# Minibinder changes against a Bacillaceae GNAT acetyltransferase

The starting design was an 84-residue helical minibinder set against a GNAT family acetyltransferase from Bacillaceae. All structures and binding outcomes were computed by a predictive model, not measured.

Target: MSVEISKLESVGRYIGQLAKLMVDTVDGGASIGFIAPMEKQEAEAYWQSLQLSEHTHVWVALADDNVMGTIQLHLVDKANGRHRAEIAKLMVANKARRQGIGRKLLAVAEKTAMEHNRTLLILDTEEGAPSNVLYKTSGYTFAGTIPQFAQNPYGGLRGTNLYYKHLPNGD

Starting binder: SNFSIDDEYFKGLDPEIFREIVDAFEGAKDVDDLKERLDEVADKYPDRSYEVARILAALIEYLEQNGEDEEVIDALEEYLYKFF

This is the structural model for those sequences.
Amino acid sequence: MSVEISKLESVGRYIGQLAKLMVDTVDGGASIGFIAPMEKQEAEAYWQSLQLSEHTHVWVALADDNVMGTIQLHLVDKANGRHRAEIAKLMVANKARRQGIGRKLLAVAEKTAMEHNRTLLILDTEEGAPSNVLYKTSGYTFAGTIPQFAQNPYGGLRGTNLYYKHLPNGD
Amino acid sequence: SNFSIDDEYFKGLDPEIFREIVDAFEGAKDVDDLKERLDEVADKYPDRSYEVARILAALIEYLEQNGEDEEVIDALEEYLYKFF
Repeated sequence: MSVEISKLESVGRYIGQLAKLMVDTVDGGASIGFIAPMEKQEAEAYWQSLQLSEHTHVWVALADDNVMGTIQLHLVDKANGRHRAEIAKLMVANKARRQGIGRKLLAVAEKTAMEHNRTLLILDTEEGAPSNVLYKTSGYTFAGTIPQFAQNPYGGLRGTNLYYKHLPNGD
Repeated sequence: SNFSIDDEYFKGLDPEIFREIVDAFEGAKDVDDLKERLDEVADKYPDRSYEVARILAALIEYLEQNGEDEEVIDALEEYLYKFF
């Protein structure tokens, strides 16, 4: 089954599938800003409130119109930070793992950052999460851990690991 | 087994999958055998691949903190990369 990466113009068509992906991700133990168990309506409200813009980009990985994963890119809109962008909310469905979908999503977000002349990508991820390996092997540099940064979905505080990557100029 | 589910590194993980991954790690003869054993575990849980990945990540962190051989750490990281 082939997977195609699509940049969203709006979330509306996929809001139910994105909400389910988010619920499954949080309930599976991922630290993306929510605690478990996550209510579907809470996830739907998050996606409904997300405003896509020239500074907020969302992609989905699709297999026959089914959402297999998603990623966000946030272009920093501060006068002293227009060289920066932030990666957020990378999620891959359990049934779609081991197919390179997370790597493909990361690559399109990086390409878009370069096209917008963003030379510094920043992200953070939960200490101990599988995504730490993804970022280390994708050329990101570990910058440090902030201990006790966030409550994990099932209680207890975990640190967050900060990463950055320098991108070539878009020219 | 030298690995307890009650350890802070493994808190909140599924005990059955945790034991299977630990058994694969402890029983492996070399890094190639380890990857084959881990494939058997991962293939058993296709709908819970994030939990498998999460347990592998926790094991890597634990082993790094306890001074495990870099070759073993690199092999586990290479294997976990497949989940992306």

Binder Asp39 and Asp43, in helix 2, formed salt bridges with target Arg98. Helix 3 lay across target Pro130, and helix 4 against Val133 and Thr137. The binder's terminal Phe84 hydrogen-bonded through its backbone to target Ile101, Gly102 and Arg103. Each mutant was compared with the template, the best design up to then.

## Mutant 1

With p.Ala57Val, p.Glu77Trp, p.Phe83Trp and p.Phe84Tyr, predicted affinity came out about even with the template. Binder Tyr84 reached target Leu90 and Val92, but Trp77 gave up a salt bridge to target Lys136, and hydrogen bonds to target Asn94 disappeared. Gains and losses may have cancelled, and the template stayed.

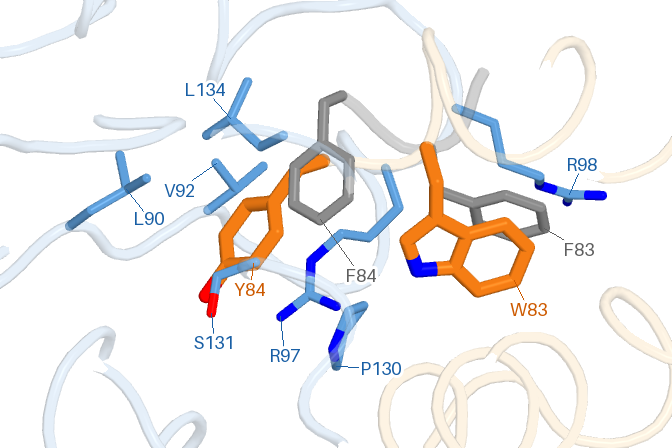
Changes p.Phe84Tyr and p.Phe83Trp (old side chains gray, new orange) near target Val92, Arg98 and Leu134 (blue). Here and below, any dashes link polar atoms that lie close in one sampled model; the text goes by what most predictions agree on, which may be fewer bonds.

## Mutant 2

After p.Gln65Lys and p.Tyr81Lys, the binder showed roughly the template's predicted affinity. Binder position 65 made no lasting contact either way. In helix 4, Lys81 lost tyrosine's contact with target Leu134 and put positive charge beside target Arg103, apparently at little cost. Neither change was kept.

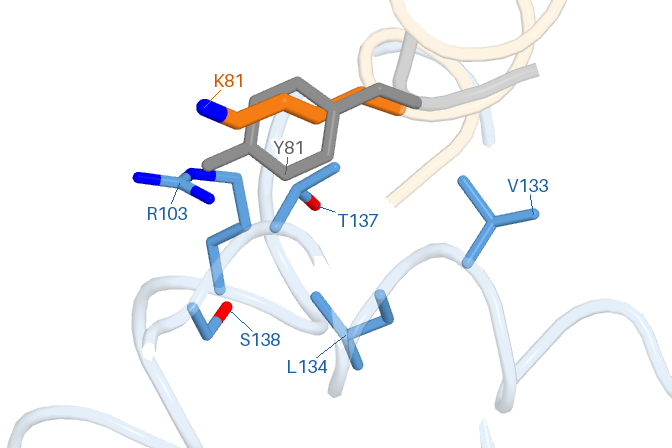
Change p.Tyr81Lys near target Arg103, Leu134 and Thr137.

## Mutant 3

The effect of p.Asp39Asn, p.Tyr81Lys and p.Phe84Glu on predicted binding was negative. Binder Asn39 traded a salt bridge to target Arg98 for a hydrogen bond. Glu84 paired with target Arg97 but left Pro130, and Lys81 again faced target Arg103. Removing both aromatic rings may have cost too much packing. The template stayed.

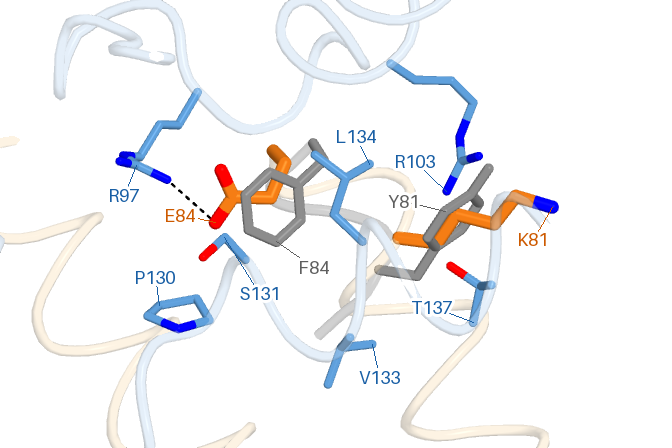
Changes p.Phe84Glu and p.Tyr81Lys near target Arg97, Arg103 and Leu134.

## Mutant 4

Together, p.Asp39Asn, p.Tyr79Trp and p.Phe84Glu were expected to leave binding about as it was. Binder Glu84 again paired with target Arg97, while Trp79, like tyrosine, only grazed target Arg98. The contrast with mutant 3 suggested that keeping Tyr81, adding Trp79, or both had helped. Nothing was carried forward.

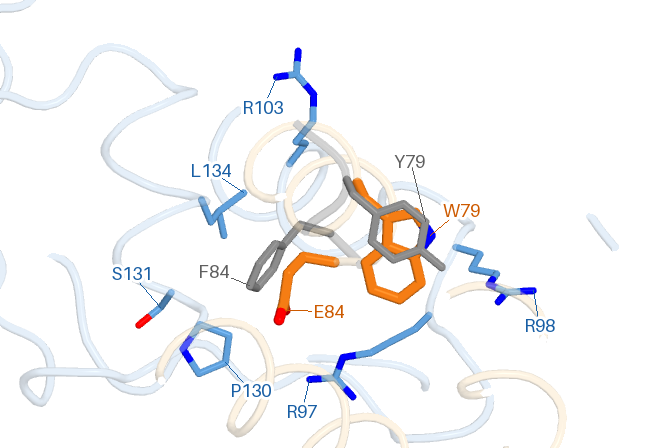
Changes p.Phe84Glu and p.Tyr79Trp near target Arg97 and Arg98.

## Mutant 5

The changes p.Ala57Tyr and p.Glu77Ile tightened the binder's predicted hold. In helix 3, alanine had touched only target Pro130, whereas Tyr57 spread across Gly128, Ala129, Pro130, Asn132 and Val133. That broader packing plausibly outweighed the salt bridge to target Lys136 lost with Ile77. This mutant became the template.

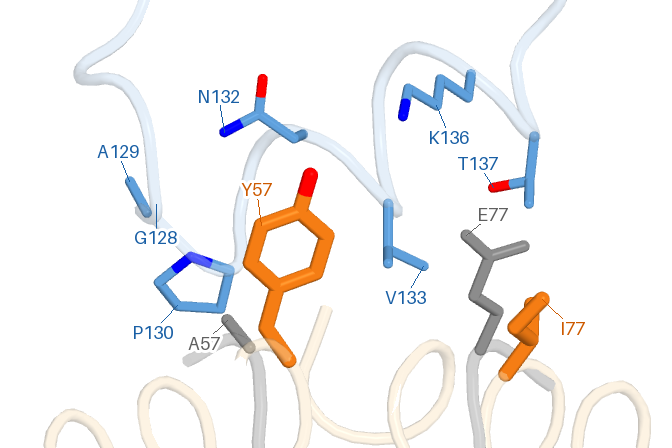
Changes p.Ala57Tyr and p.Glu77Ile near target Pro130, Val133 and Lys136.

## Mutant 6

With p.Ser49Glu, p.Tyr79Trp and p.Lys82Tyr, predicted affinity came out ahead of the template. Binder Glu49, in helix 3, left target Asn94 for a salt bridge with Arg98, against which Trp79 now packed. Tyr82 made backbone hydrogen bonds to target Gln99 and Gly100. Surrounding the arginine with acid and aromatic groups probably helped. All three changes were kept.

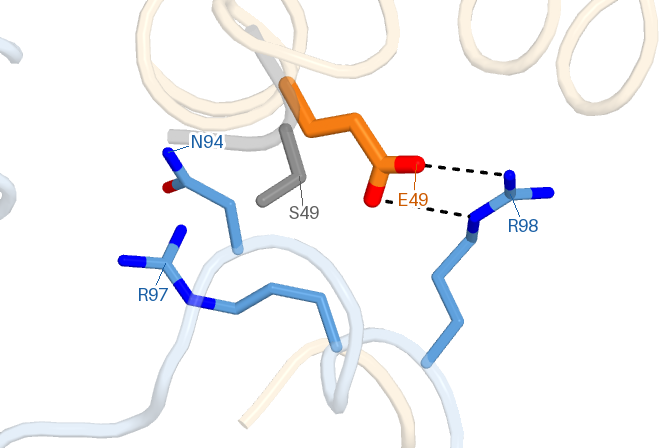
Change p.Ser49Glu near target Asn94, Arg97 and Arg98.

## Mutant 7

After p.Asp43Gln, p.Ala53Tyr, p.Tyr57Asp and p.Tyr82Gln, the binder showed a large loss in predicted affinity. The model could not place it reliably, so the new contacts were unknown. Possible causes included losing Asp43's pairing with target Arg98, removing Tyr57's ring, and crowding target Pro130 with Tyr53. The template stayed.

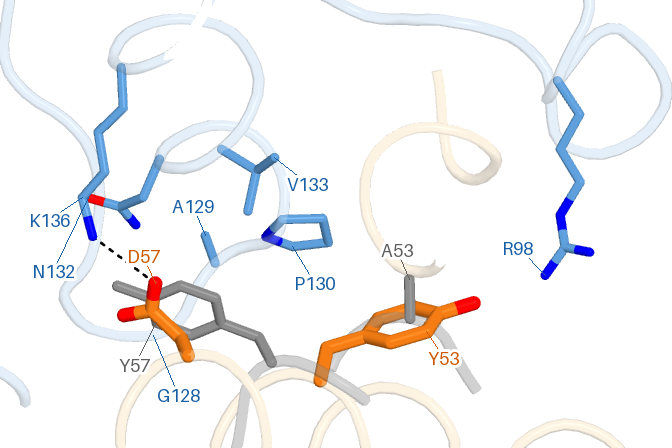
Changes p.Tyr57Asp and p.Ala53Tyr near target Gly128, Pro130 and Val133.

## Mutant 8

The effect of p.Arg54Thr and p.Phe83Val on predicted binding was strongly negative. In the template, binder Arg54 reached from helix 3 to target Glu126 and the Gly29 backbone. Short, neutral threonine lost both the salt bridge and the hydrogen bond, the likelier cause, since Val83 still touched target Arg97. Both changes were dropped.

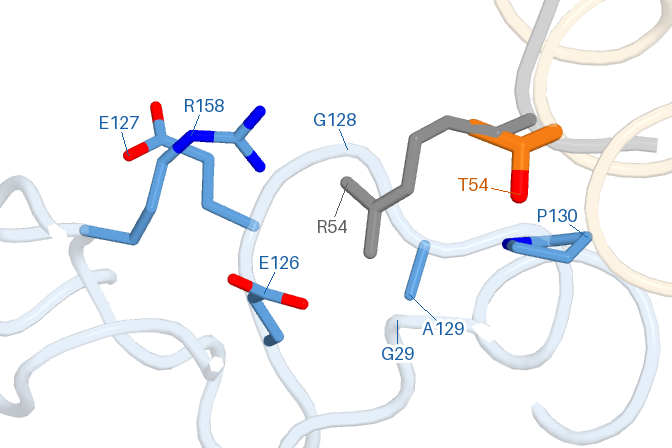
Change p.Arg54Thr near target Gly29, Glu126 and Arg158.

## Mutant 9

Together, p.Arg19Asn, p.Asp47Glu and p.Phe84Glu were expected to improve binding. Binder position 19 lay off the interface, and loop position 47 still only brushed target Asn94. Glu84 paired with target Arg97, while binder Phe83 took up the Pro130 contact that Phe84 had made. Glu84 had brought no net gain in mutants 3 and 4, so its value probably depended on context. This became the template.

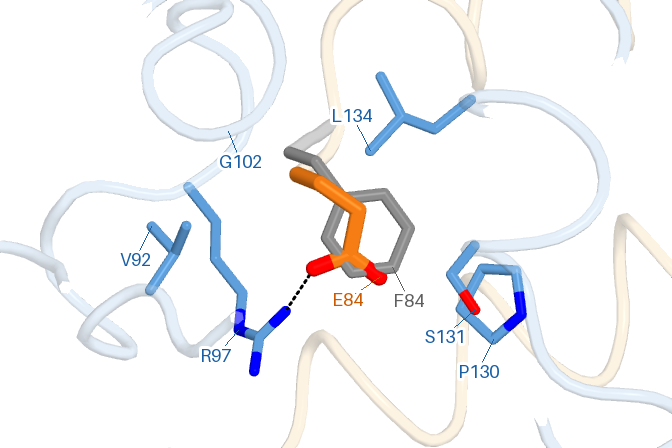
Change p.Phe84Glu near target Arg97, Ser131 and Leu134.

## Mutant 10

The changes p.Phe25Val, p.Asp39Asn, p.Glu51Val and p.Ala53Gly tightened the predicted hold. Binder Val25 lay off the interface, Asn39 replaced a salt bridge to target Arg98 with a hydrogen bond, and Val51 and Gly53 only skimmed the target. These contacts did not explain the gain, though binder Glu47 and Tyr50 gained backbone hydrogen bonds to target Asn94, suggesting closer seating. All four changes were kept.

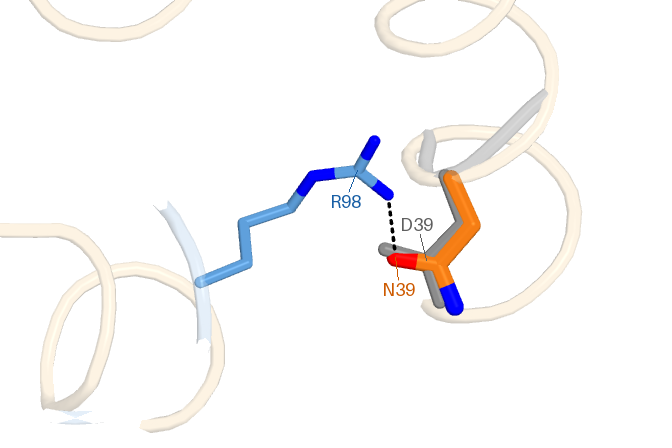
Change p.Asp39Asn beside target Arg98.

## Mutant 11

With p.Ala42Trp and p.Arg54Asn, predicted affinity came out far behind the template. Binder Asn54 lost the salt bridge to target Glu126. Trp42, in helix 2, lay against target Arg97 and Arg98, but binder Asp43 lost its pairing with Arg98, perhaps displaced by the ring. The template stayed.

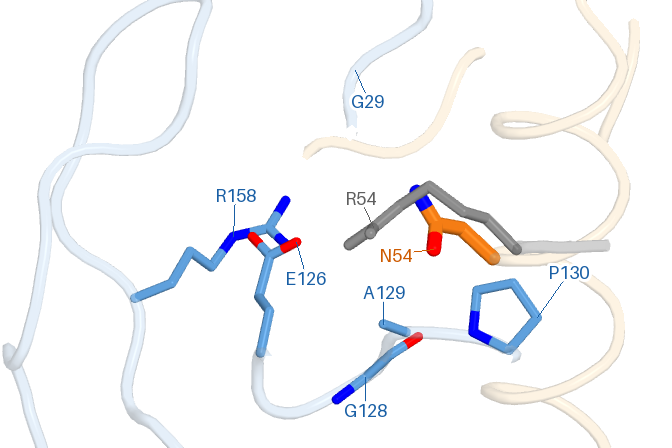
Change p.Arg54Asn near target Glu126, Pro130 and Arg158.

## Mutant 12

After p.Ala42Phe, p.Arg48Lys and p.Gly53Ile, the binder showed a steep loss in predicted affinity. No dependable complex emerged. Binder position 48 had only grazed target Asn94, so added bulk at 42 or 53, facing target Arg98 and Pro130 respectively, seemed the likelier cause. None was kept.

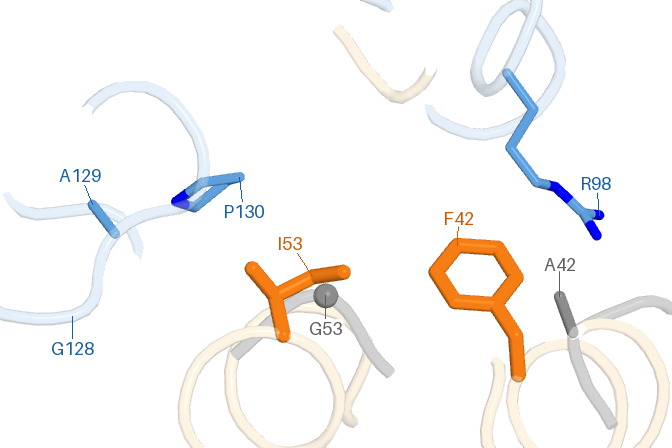
Changes p.Gly53Ile and p.Ala42Phe near target Pro130 and Arg98.

## Mutant 13

The effect of p.Arg54Met, p.Phe83Tyr and p.Glu84Arg on predicted binding was strongly negative. The binder's placement was uncertain, leaving only inference. Met54 had no charge to pair with target Glu126, Arg84 could repel target Arg97, and Tyr83 added a hydroxyl to a ring that had rested on target Pro130. The template stayed.

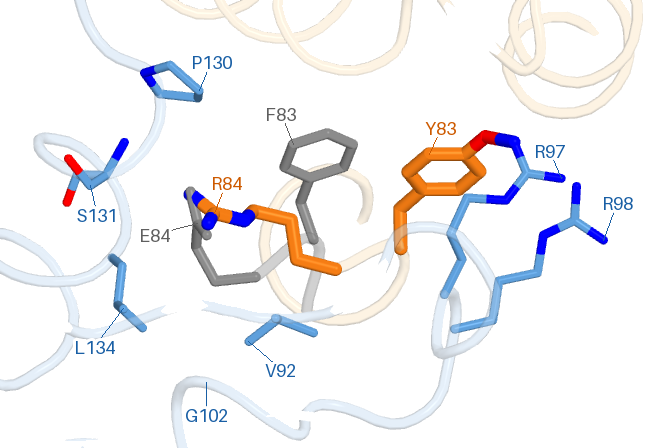
Changes p.Glu84Arg and p.Phe83Tyr near target Arg97, Arg98 and Pro130.

## Mutant 14

Together, p.Glu49Met, p.Tyr50Trp, p.Leu80Tyr and p.Tyr81Trp were expected to weaken binding greatly. Binder Met49 lost the salt bridge to target Arg98, and Trp50 lost contact with Arg97. Trp81 kept tyrosine's contacts. Tyr80 reached target Pro130 while binder Tyr57 withdrew from it, suggesting crowding. All were dropped.

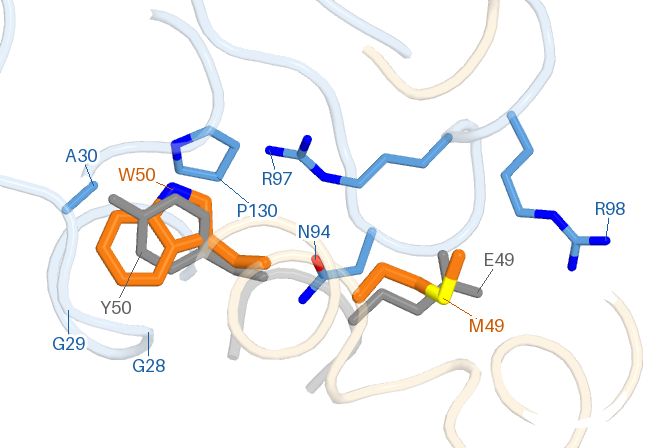
Changes p.Tyr50Trp and p.Glu49Met near target Gly29, Arg97 and Arg98.

## Mutant 15

The changes p.Asp43Gly, p.Glu49Val, p.Arg54Phe and p.Glu84Asp loosened the predicted hold. Binder Gly43 and Val49 gave up salt bridges to target Arg98, and Phe54 exchanged the Glu126 salt bridge for broad packing. The shorter Asp84 still paired with target Arg97 but left Ser131 and Leu134. Lost charge pairs probably dominated, and the template stayed.

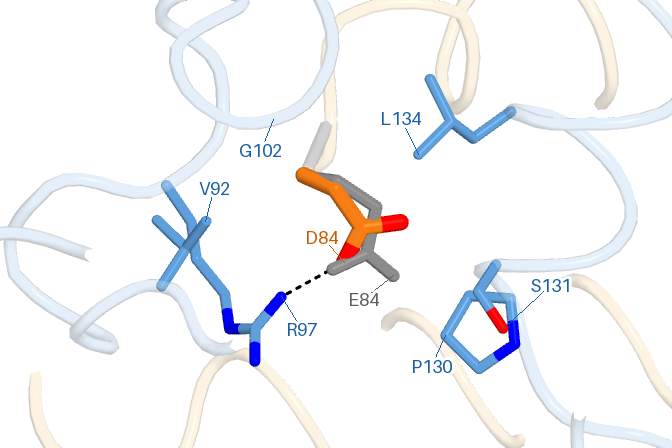
Change p.Glu84Asp near target Arg97, Ser131 and Leu134.

## What the predictions favored

The best design was mutant 10, which combined the changes from mutants 5, 6, 9 and 10. Its predicted binding far exceeded the starting design's, and its interface was modelled with confidence.

Final binder: SNFSIDDEYFKGLDPEIFNEIVDAVEGAKDVDDLKERLNEVADKYPEREYVVGRILYALIEYLEQNGEDEEVIDALIEWLYYFE

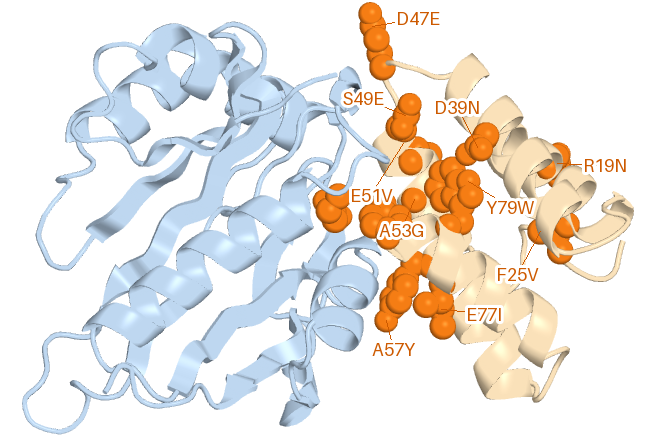
The final complex, with the target pale blue, the binder pale orange and side chains differing from the start as orange spheres.

Changes always came in groups, so single-position preferences remained inferences. The predictions favored acids at binder positions 43, 49 and 84, facing target Arg98 and Arg97, and arginine at 54 to reach target Glu126. They also favored aromatic packing: binder Tyr57 across target Gly128 to Val133, Tyr50 and Phe83 on Pro130 and Arg97, Trp79 on Arg98, and Tyr81 on Arg103 and Thr137. The backbone of binder residues 82 to 84 hydrogen-bonded along target Arg98 to Gly102.

Every mutant that replaced binder Arg54, removed the acid at 43 or 49, or put a bulky side chain at 42 or 53 was predicted to bind more weakly. The predictions thus favored keeping those charge pairs, with small residues at 42 and 53.